Side-chain substitutions in an antibody against a CBS domain-containing protein

The starting design is an antibody Fv whose heavy and light chains sit against a CBS domain-containing protein from Myxococcaceae. Every structure and every effect on binding described here comes from computation, not from experiment. Residues are numbered sequentially along each chain.

Target: MKVEEIMSENPVTCLVDTGIEQAARWMVECDCGALPIIDVDNRPIGVITDRDITCRIVAKGKDPSMSNVRDAMSAPAATVYRDTTLEDCLELMEQNQVRRMVVLDDDGTVCGMVAQADLVKQLSAEETSELMQELSVDTAAPSQVH

Starting design: VH: QVQLKQSDAELVKPGASVKISCKASGYSFTNQFMHWVKQKPEQGLDWIGYIFPARGTTKYNEKFKDKVTLTADKSSSTASMHLNSLTSEDSAVYFCKRRYPHGFYWGQGTTLTVSS VL: DILMTQSHKFMSTSVGDRVSITCKASQDLFGVLAWYQQKPGRSPKVLIYSGSNRHTGVPDRFTGSGSGTDFTLTISNVQSEDLTDYFCQQYVGVPITFGVGTKLELK

Structure prediction before any mutation:
Amino acid sequence: MKVEEIMSENPVTCLVDTGIEQAARWMVECDCGALPIIDVDNRPIGVITDRDITCRIVAKGKDPSMSNVRDAMSAPAATVYRDTTLEDCLELMEQNQVRRMVVLDDDGTVCGMVAQADLVKQLSAEETSELMQELSVDTAAPSQVH
Amino acid sequence: QVQLKQSDAELVKPGASVKISCKASGYSFTNQFMHWVKQKPEQGLDWIGYIFPARGTTKYNEKFKDKVTLTADKSSSTASMHLNSLTSEDSAVYFCKRRYPHGFYWGQGTTLTVSS
Amino acid sequence: DILMTQSHKFMSTSVGDRVSITCKASQDLFGVLAWYQQKPGRSPKVLIYSGSNRHTGVPDRFTGSGSGTDFTLTISNVQSEDLTDYFCQQYVGVPITFGVGTKLELK
């Protein structure tokens, strides 16, 4: 299974000078916790998350109306391609210590966002299905341990 | 080979309009931004704007938004820049430029001379 | 707007020397900067993209370095064909902005 099958397609994106309040409103409107930050050619620079706004703007006593995404974002962006497998994507998230990845089209432009929670939910469903299949094959004796 | 070929030099009178074209070859025209840049002698470069041909979306430098209209024709892989109400301040070399994975490519430039 | 400053409009050098051209941005570029060479009557030629990545076909003597707001193009073993104009460009935000250029001249 590939990232493109579970990713959030065509995310709202920011430039580095997008206002913090505007980014927060887009997160609410899109029901998402992260937005990619792009250069002028729709290529990734970084990511801004609701946690970044909380921890790096609000908790620091900065005025959100006077702050831009550049003041709180994480850069460089951690990225995968749309044809990356879920397992490989999860491994890259662990290696990069991130819970979200920007998904790139073949030409290196942003086409999606993917969250660790969605990967884990999908992989857990697959592992459960595989376990039930193994139990069905060996129906005579439960040799399986969880 | 990536190539950007621009239309020939233009000599026009003040008040006229002109269309400068940029034909792309050697890679996908549709899914890449096409940028336009103005260069006057003894002056720096000014970014005019871009067009994204796949969606027809444009972004203009505020300095040029009332002067310039950008278009793209996917069937001919050609981007065009229309300049209106020409004055001597519009006399310059105009470039199209395009990002490609791992690089940037520029057209050869189109010299526009606005003279009475 | 992000202001791009090249502090030297002219620099004198000799063939075989090492020269460094600097570019300073008014805001962090996150490495999203290109260096161009432009010969008279020609279109700009990209040398470096993303701050330090050499474009295909660019000789090894051209090196891009720096981060944040401060970037440097270094030309080692200057050749006679290198005696021309160099400028930087940020492409992190709109409007895209350019340095005014540095002309490299024979001493």

Both chains meet a target loop around Val40 and Asp41. Heavy Phe33 rests on target Asp41 and Asn42, and heavy His35 hydrogen-bonds to Asp41. Heavy Arg99 forms a salt bridge with target Asp39 and lies against Asp41 and the like-charged Arg43. Light Tyr91 makes a backbone-to-backbone hydrogen bond with target Val40, which light Val94 and Ile96 also touch.

Nearby, light Phe30, Val32 and Val92 cover a hydrophobic target patch of Val16, Ile45 and Met73. Light Gln27 and Asp28 hydrogen-bond to Arg70, on a target helix. Each variant is built on the best design so far, the incumbent, and compared with it.

The first variant is heavy Phe33→Val, in CDR-H1, and predicted binding is much stronger. Valine keeps the contact with target Asp41 and gives up Asn42. Heavy His35 now touches target Val40 and heavy Gln32 hydrogen-bonds to target Asp107, although the Arg99 salt bridge is lost. Removing the ring may let the heavy chain settle more closely around the loop. This variant becomes the incumbent.

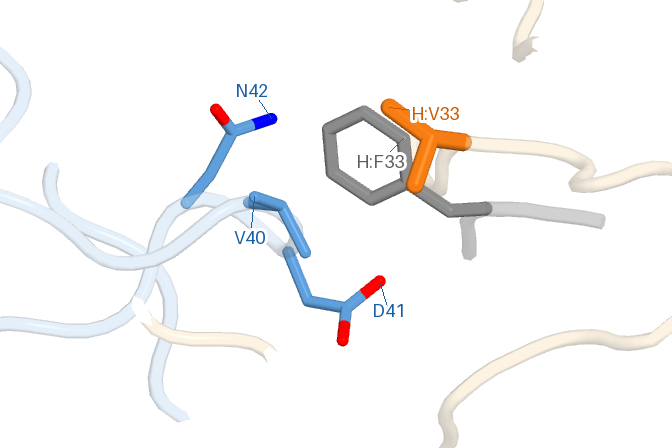
Heavy Phe33→Val beside target Val40, Asp41 and Asn42, with the old side chain gray, the new one orange and target residues blue. These views use one predicted model apiece and draw its polar contacts as dashes; only those that persist from model to model count as bonds in the text.

Heavy Arg99→Lys together with light Ile96→Tyr makes predicted binding far weaker. The arginine lay against target Asp41 and Arg43, and the isoleucine against Val40, but the variant has no reliable placement on the target. Lysine lacks arginine's flat guanidinium group, and tyrosine may crowd Val40. Either could be responsible, and neither is kept.

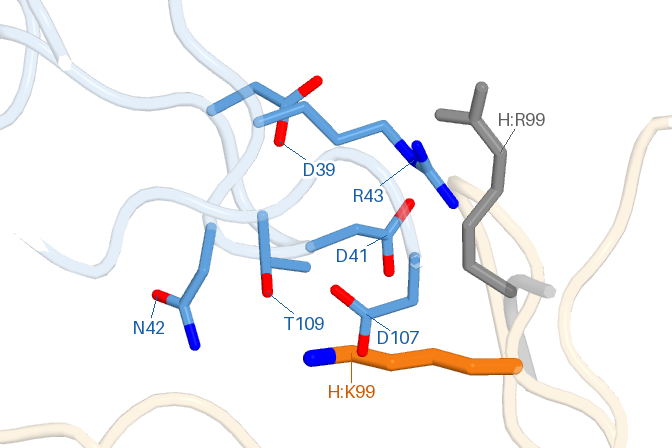
Heavy Arg99→Lys near target Asp39, Asp41 and Arg43.

With light Asp28→Asn and Phe30→Tyr, both in CDR-L1, predicted binding is essentially unchanged. Position 28 loses its backbone hydrogen bond to target Arg70. Tyrosine still covers target Val16, Ile45 and Met73, though it no longer reaches Arg70 or Ala75. An aromatic ring on the hydrophobic patch may matter more than these outlying contacts. The incumbent stays.

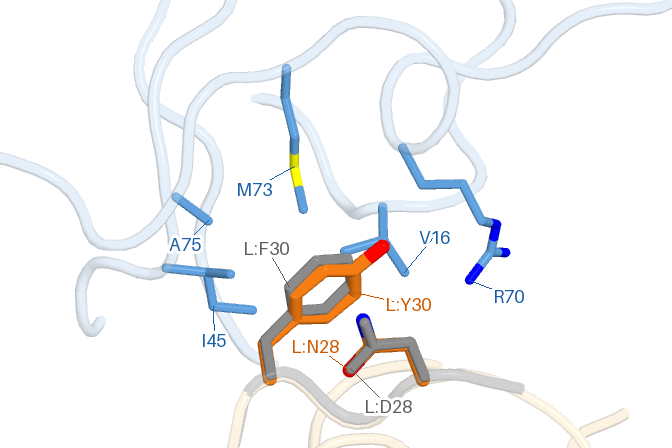
Light Asp28→Asn and Phe30→Tyr with target Val16, Ile45, Arg70, Met73 and Ala75.

Combining heavy Tyr100→Lys with light Val92→Phe weakens predicted binding sharply. The tyrosine only grazed target Arg43, while the valine sat against target Val16 and Ile45. No trustworthy arrangement emerges for the new pair. A ring may be too large for the valine's space, and lysine brings positive charge toward Arg43, but the two effects cannot be separated. Both are dropped.

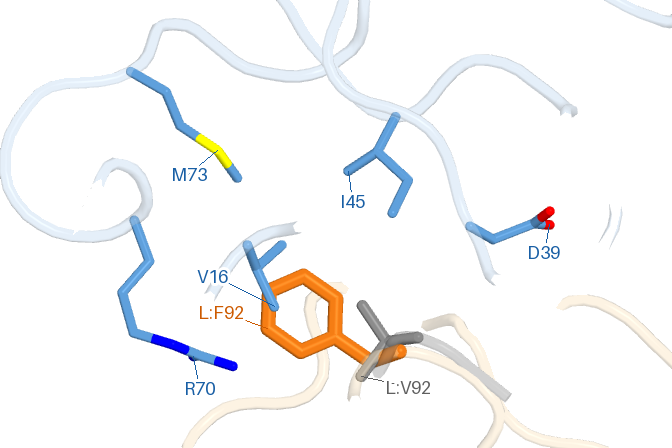
Light Val92→Phe, laid onto the earlier design's pose, near target Val16 and Ile45.

Next come heavy His35→Arg and Arg99→Asn, for which predicted binding is much weaker. Histidine touched target Val40 and hydrogen-bonded to Asp41, which Arg99 also contacted. With both replaced, the antibody's position becomes uncertain. Moving a positive charge to position 35 evidently does not suffice, even beside an aspartate, and the incumbent is retained.

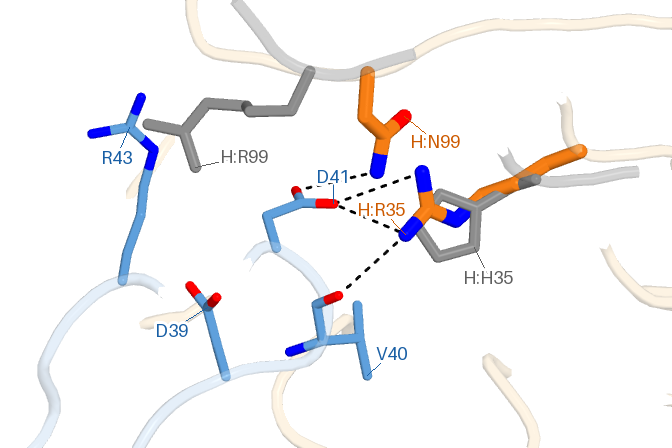
Heavy His35→Arg and Arg99→Asn with target Asp39, Val40, Asp41 and Arg43.

Heavy Arg99→Trp, on its own, leads to far weaker predicted binding. It removes the like-charge pairing with target Arg43, yet the complex can no longer be modelled with confidence. A rigid, largely nonpolar indole probably suits the charged surface around target Asp41 less well than a flexible arginine does. It is set aside.

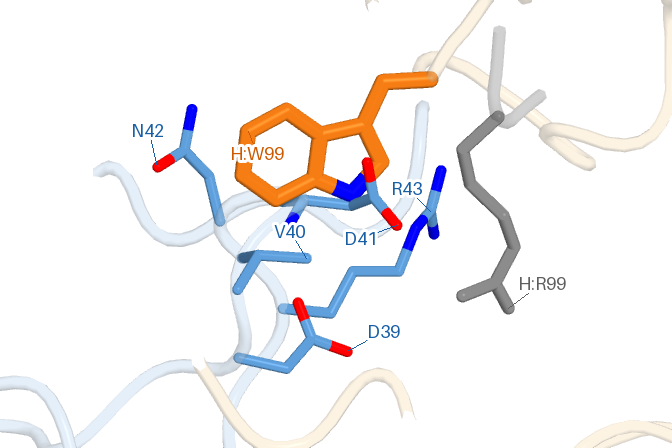
Heavy Arg99→Trp, laid onto the earlier design's pose, near target Asp39, Asp41 and Arg43.

When heavy His35→Trp is paired with heavy Phe52→Ser, predicted binding falls steeply. Phe52, in CDR-H2, had no consistent target contact, whereas His35 met both target Val40 and Asp41. The variant finds no dependable fit. Extra bulk at position 35 is the likelier cause, though Phe52 could matter indirectly by shaping its loop. Neither substitution goes forward.

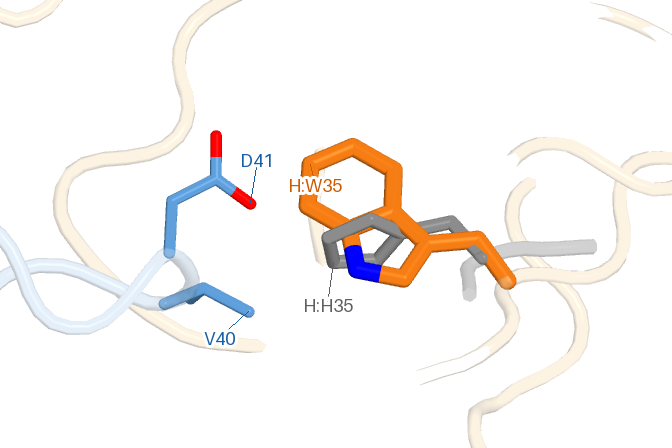
Heavy His35→Trp beside target Val40 and Asp41.

Heavy Tyr50→Phe leaves predicted binding about where it was. Either ring only brushes target Val40 from CDR-H2, so the hydroxyl appears to contribute little. Heavy Val33 loses its contact with target Asp41 at no evident cost. Tyr50 remains.

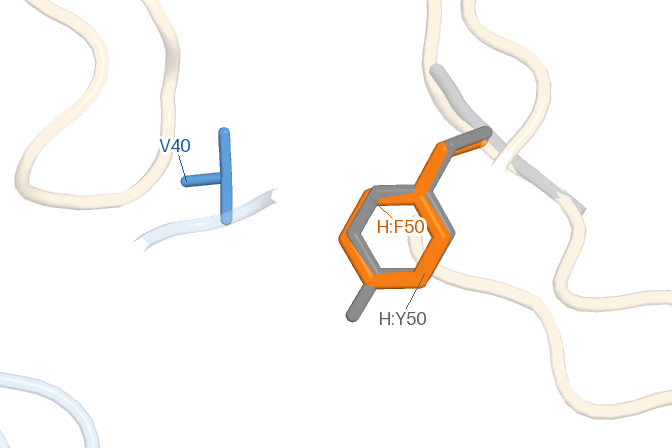
Heavy Tyr50→Phe near target Val40.

Light Tyr91→Phe, in CDR-L3, gives weaker predicted binding. Like tyrosine, phenylalanine rests on target Asp39 and keeps the backbone hydrogen bond with Val40. Heavy Arg99 regains its salt bridge to Asp39, while heavy Val33 loses Asp41. These contacts do not readily explain the decline, and the variant is discarded.

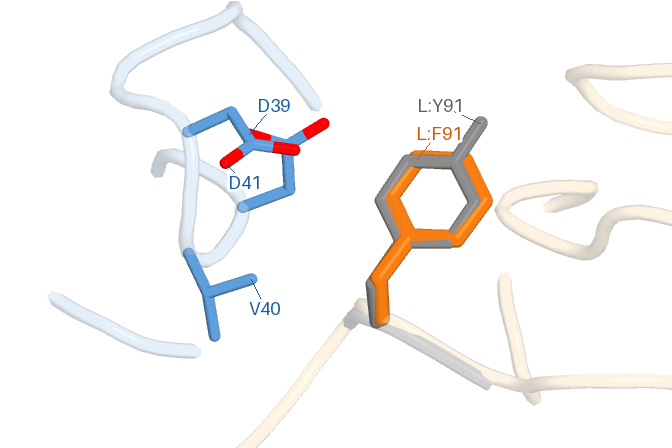
Light Tyr91→Phe with target Asp39, Val40 and Asp41.

At the same position, light Tyr91→Arg makes predicted binding much weaker. Arginine might seem a natural partner for target Asp39, where the tyrosine rested, but the variant has no convincing bound arrangement. A long cationic side chain may be hard to accommodate with heavy Arg99 and target Arg43 nearby. The incumbent stands.

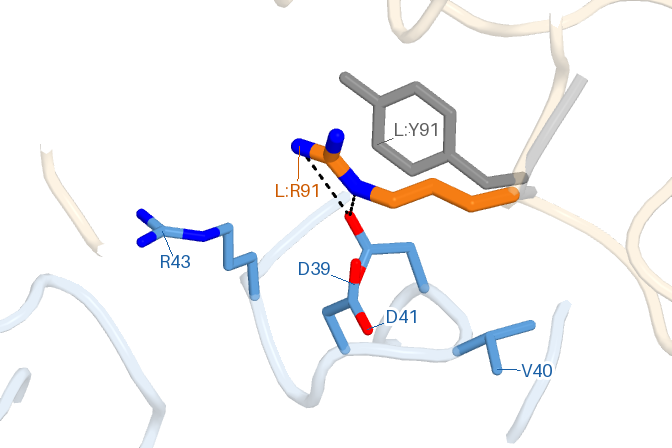
Light Tyr91→Arg near target Asp39, Val40, Asp41 and Arg43.

Predicted binding is weaker with heavy Arg99→Asn alone. Asparagine touches and hydrogen-bonds to target Asp41 but no longer reaches Arg43. Other contacts fall away: heavy Val33 with target Asp41, light Tyr91 with Asp39, and light Val92 with Ile45. Arginine's reach and charge may help seat both chains, so it stays. The milder loss here also suggests that His35→Arg added to the damage in the earlier pair.

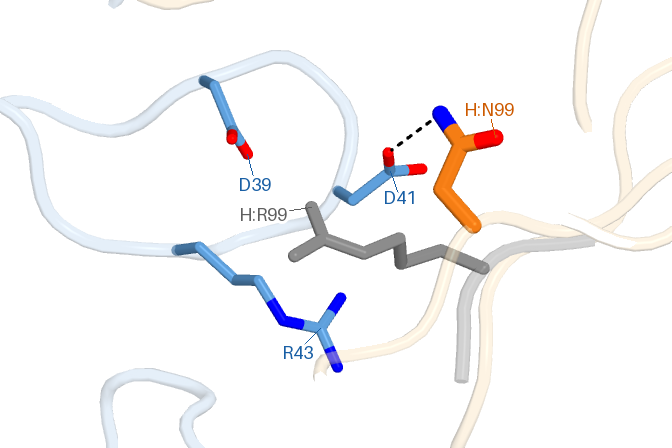
Heavy Arg99→Asn with target Asp39, Asp41 and Arg43.

Heavy Tyr100→Arg, in CDR-H3, weakens predicted binding. Old and new side chains both merely skim target Arg43, but heavy Val33 loses target Asp41 and light Val92 loses Ile45. Repulsion from Arg43 is a plausible reason, consistent with the earlier variant carrying lysine here. The tyrosine is kept.

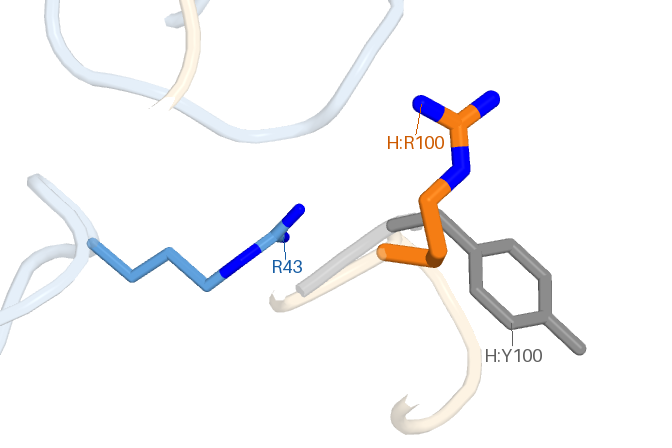
Heavy Tyr100→Arg near target Arg43.

For light Val92→Gly, predicted binding is far weaker. Glycine has no side chain to lay against target Val16 and Ile45, and the antibody's placement becomes unreliable. Lost hydrophobic contact, perhaps with a more flexible CDR-L3, would account for this. The incumbent is unchanged.

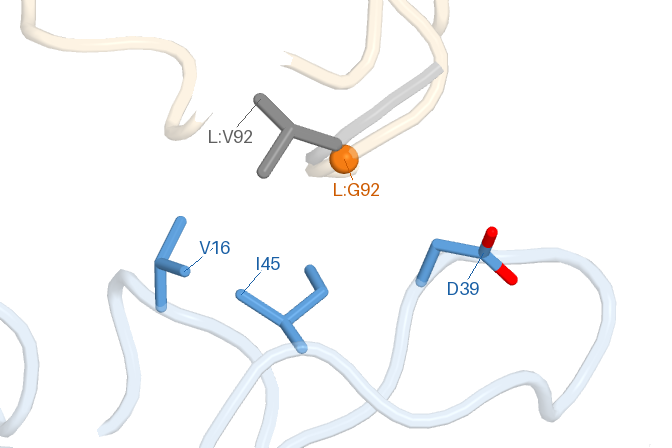
Light Val92→Gly with target Val16, Asp39 and Ile45.

Heavy Phe104→Trp yields weaker predicted binding. Both rings make only marginal contact with target Asp41, and no other contact changes, so the interface offers no clear explanation. The larger ring may disturb the base of CDR-H3. It is not adopted.

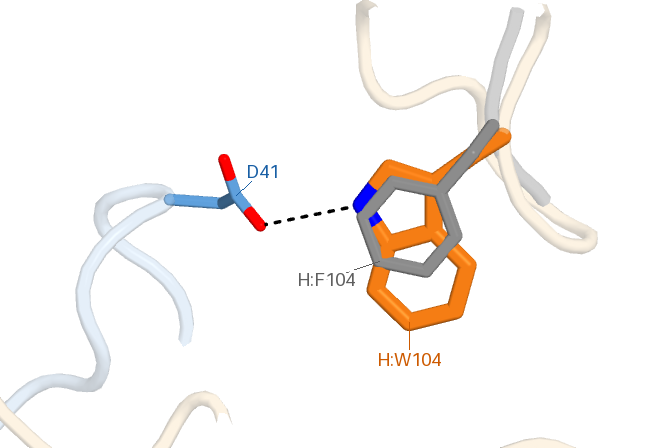
Heavy Phe104→Trp near target Asp41.

With heavy Tyr27→Thr and Asn31→Lys, both in CDR-H1, predicted binding is stronger. Position 27 has no regular target contact before or after, and lysine, like asparagine, only grazes target Asp107. Light Tyr91 loses its contact with target Asp39. Direct contacts do not explain the gain, although a positive charge near the target's Asp105, Asp106 and Asp107 could help at a distance. Neither substitution can be credited alone, and both enter the new incumbent.

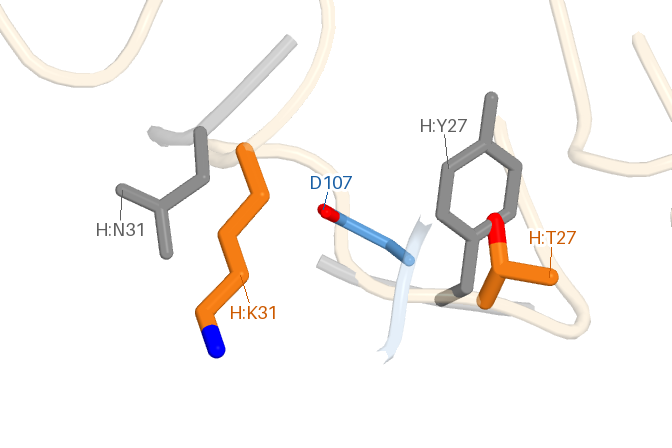
Heavy Tyr27→Thr and Asn31→Lys with target Asp107.

On this background, light Tyr91→Gly strengthens predicted binding. The hydrogen bond with target Val40 survives because it needs only the backbone. Heavy Lys31 gains a salt bridge with target Asp106, light Val94 shifts from target Val40 to Leu15, and light Phe30 leaves Arg70. Where phenylalanine and arginine each kept a large side chain here, glycine may give the antibody room to reseat. This variant takes over as the incumbent.

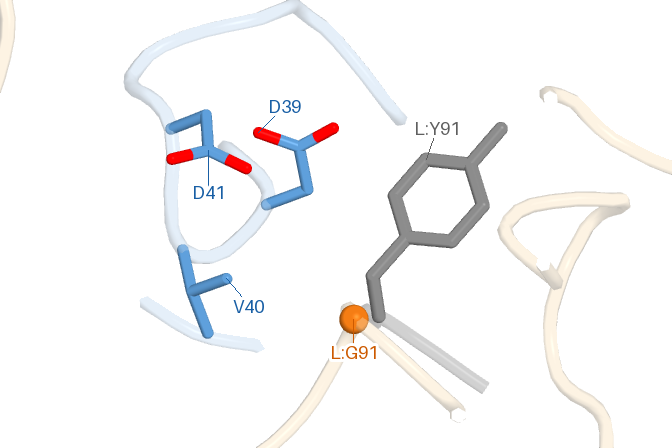
Light Tyr91→Gly beside target Asp39, Val40 and Asp41.

Light Val92→Pro makes predicted binding much weaker. Proline still touches target Val16 but loses Ile45, and its ring constrains the backbone right beside the Gly91 hydrogen bond. Along with the glycine and phenylalanine variants at position 92, this suggests a site that needs a compact side chain spanning both target residues. Valine is retained.

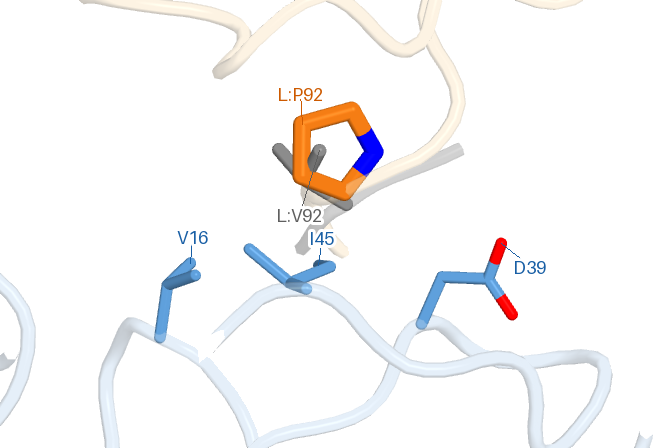
Light Val92→Pro with target Val16, Asp39 and Ile45.

The best design overall carries heavy Tyr27→Thr, Asn31→Lys and Phe33→Val, plus light Tyr91→Gly. Its predicted binding is much stronger than that of the starting design, and its interface is modelled with confidence.

Final design: VH: QVQLKQSDAELVKPGASVKISCKASGTSFTKQVMHWVKQKPEQGLDWIGYIFPARGTTKYNEKFKDKVTLTADKSSSTASMHLNSLTSEDSAVYFCKRRYPHGFYWGQGTTLTVSS VL: DILMTQSHKFMSTSVGDRVSITCKASQDLFGVLAWYQQKPGRSPKVLIYSGSNRHTGVPDRFTGSGSGTDFTLTISNVQSEDLTDYFCQQGVGVPITFGVGTKLELK

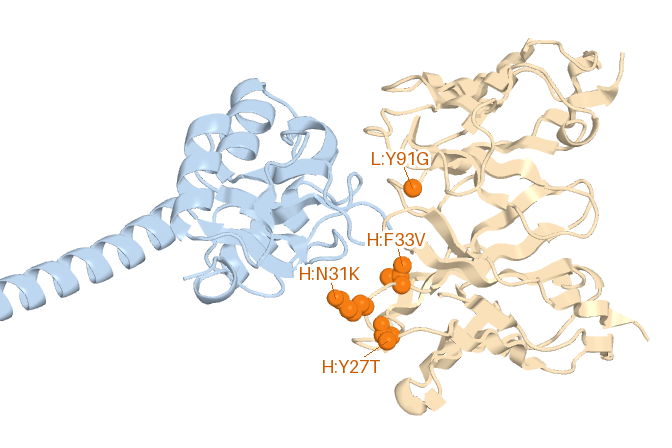
The whole final complex, with the target pale blue, the antibody pale orange and the side chains that differ from the start as orange spheres.

The predictions favor a binder that holds the target's Val40 and Asp41 loop closely without crowding it. Heavy His35 supplies a hydrogen bond to Asp41, heavy Arg99 lies along Asp41 and Arg43, and light Ile96 touches Val40. Small residues are favored around these contacts: valine at heavy 33, and glycine at light 91, whose backbone bonds to Val40.

On the target's hydrophobic patch, the predictions favor an aromatic ring at light 30 and valine at light 92, supported by light Val32. At the edges, light Gln27 hydrogen-bonds to target Arg70, while heavy Lys31 forms salt bridges with target Asp105 and Asp106, though that lysine was never tried in isolation.

The predictions argue against replacing heavy Arg99 or light Val92, enlarging heavy Phe104, and placing positive charge at heavy 100 or light 91. Larger side chains at heavy 35 and light 96 also look risky, although these were tried only in combination with other substitutions.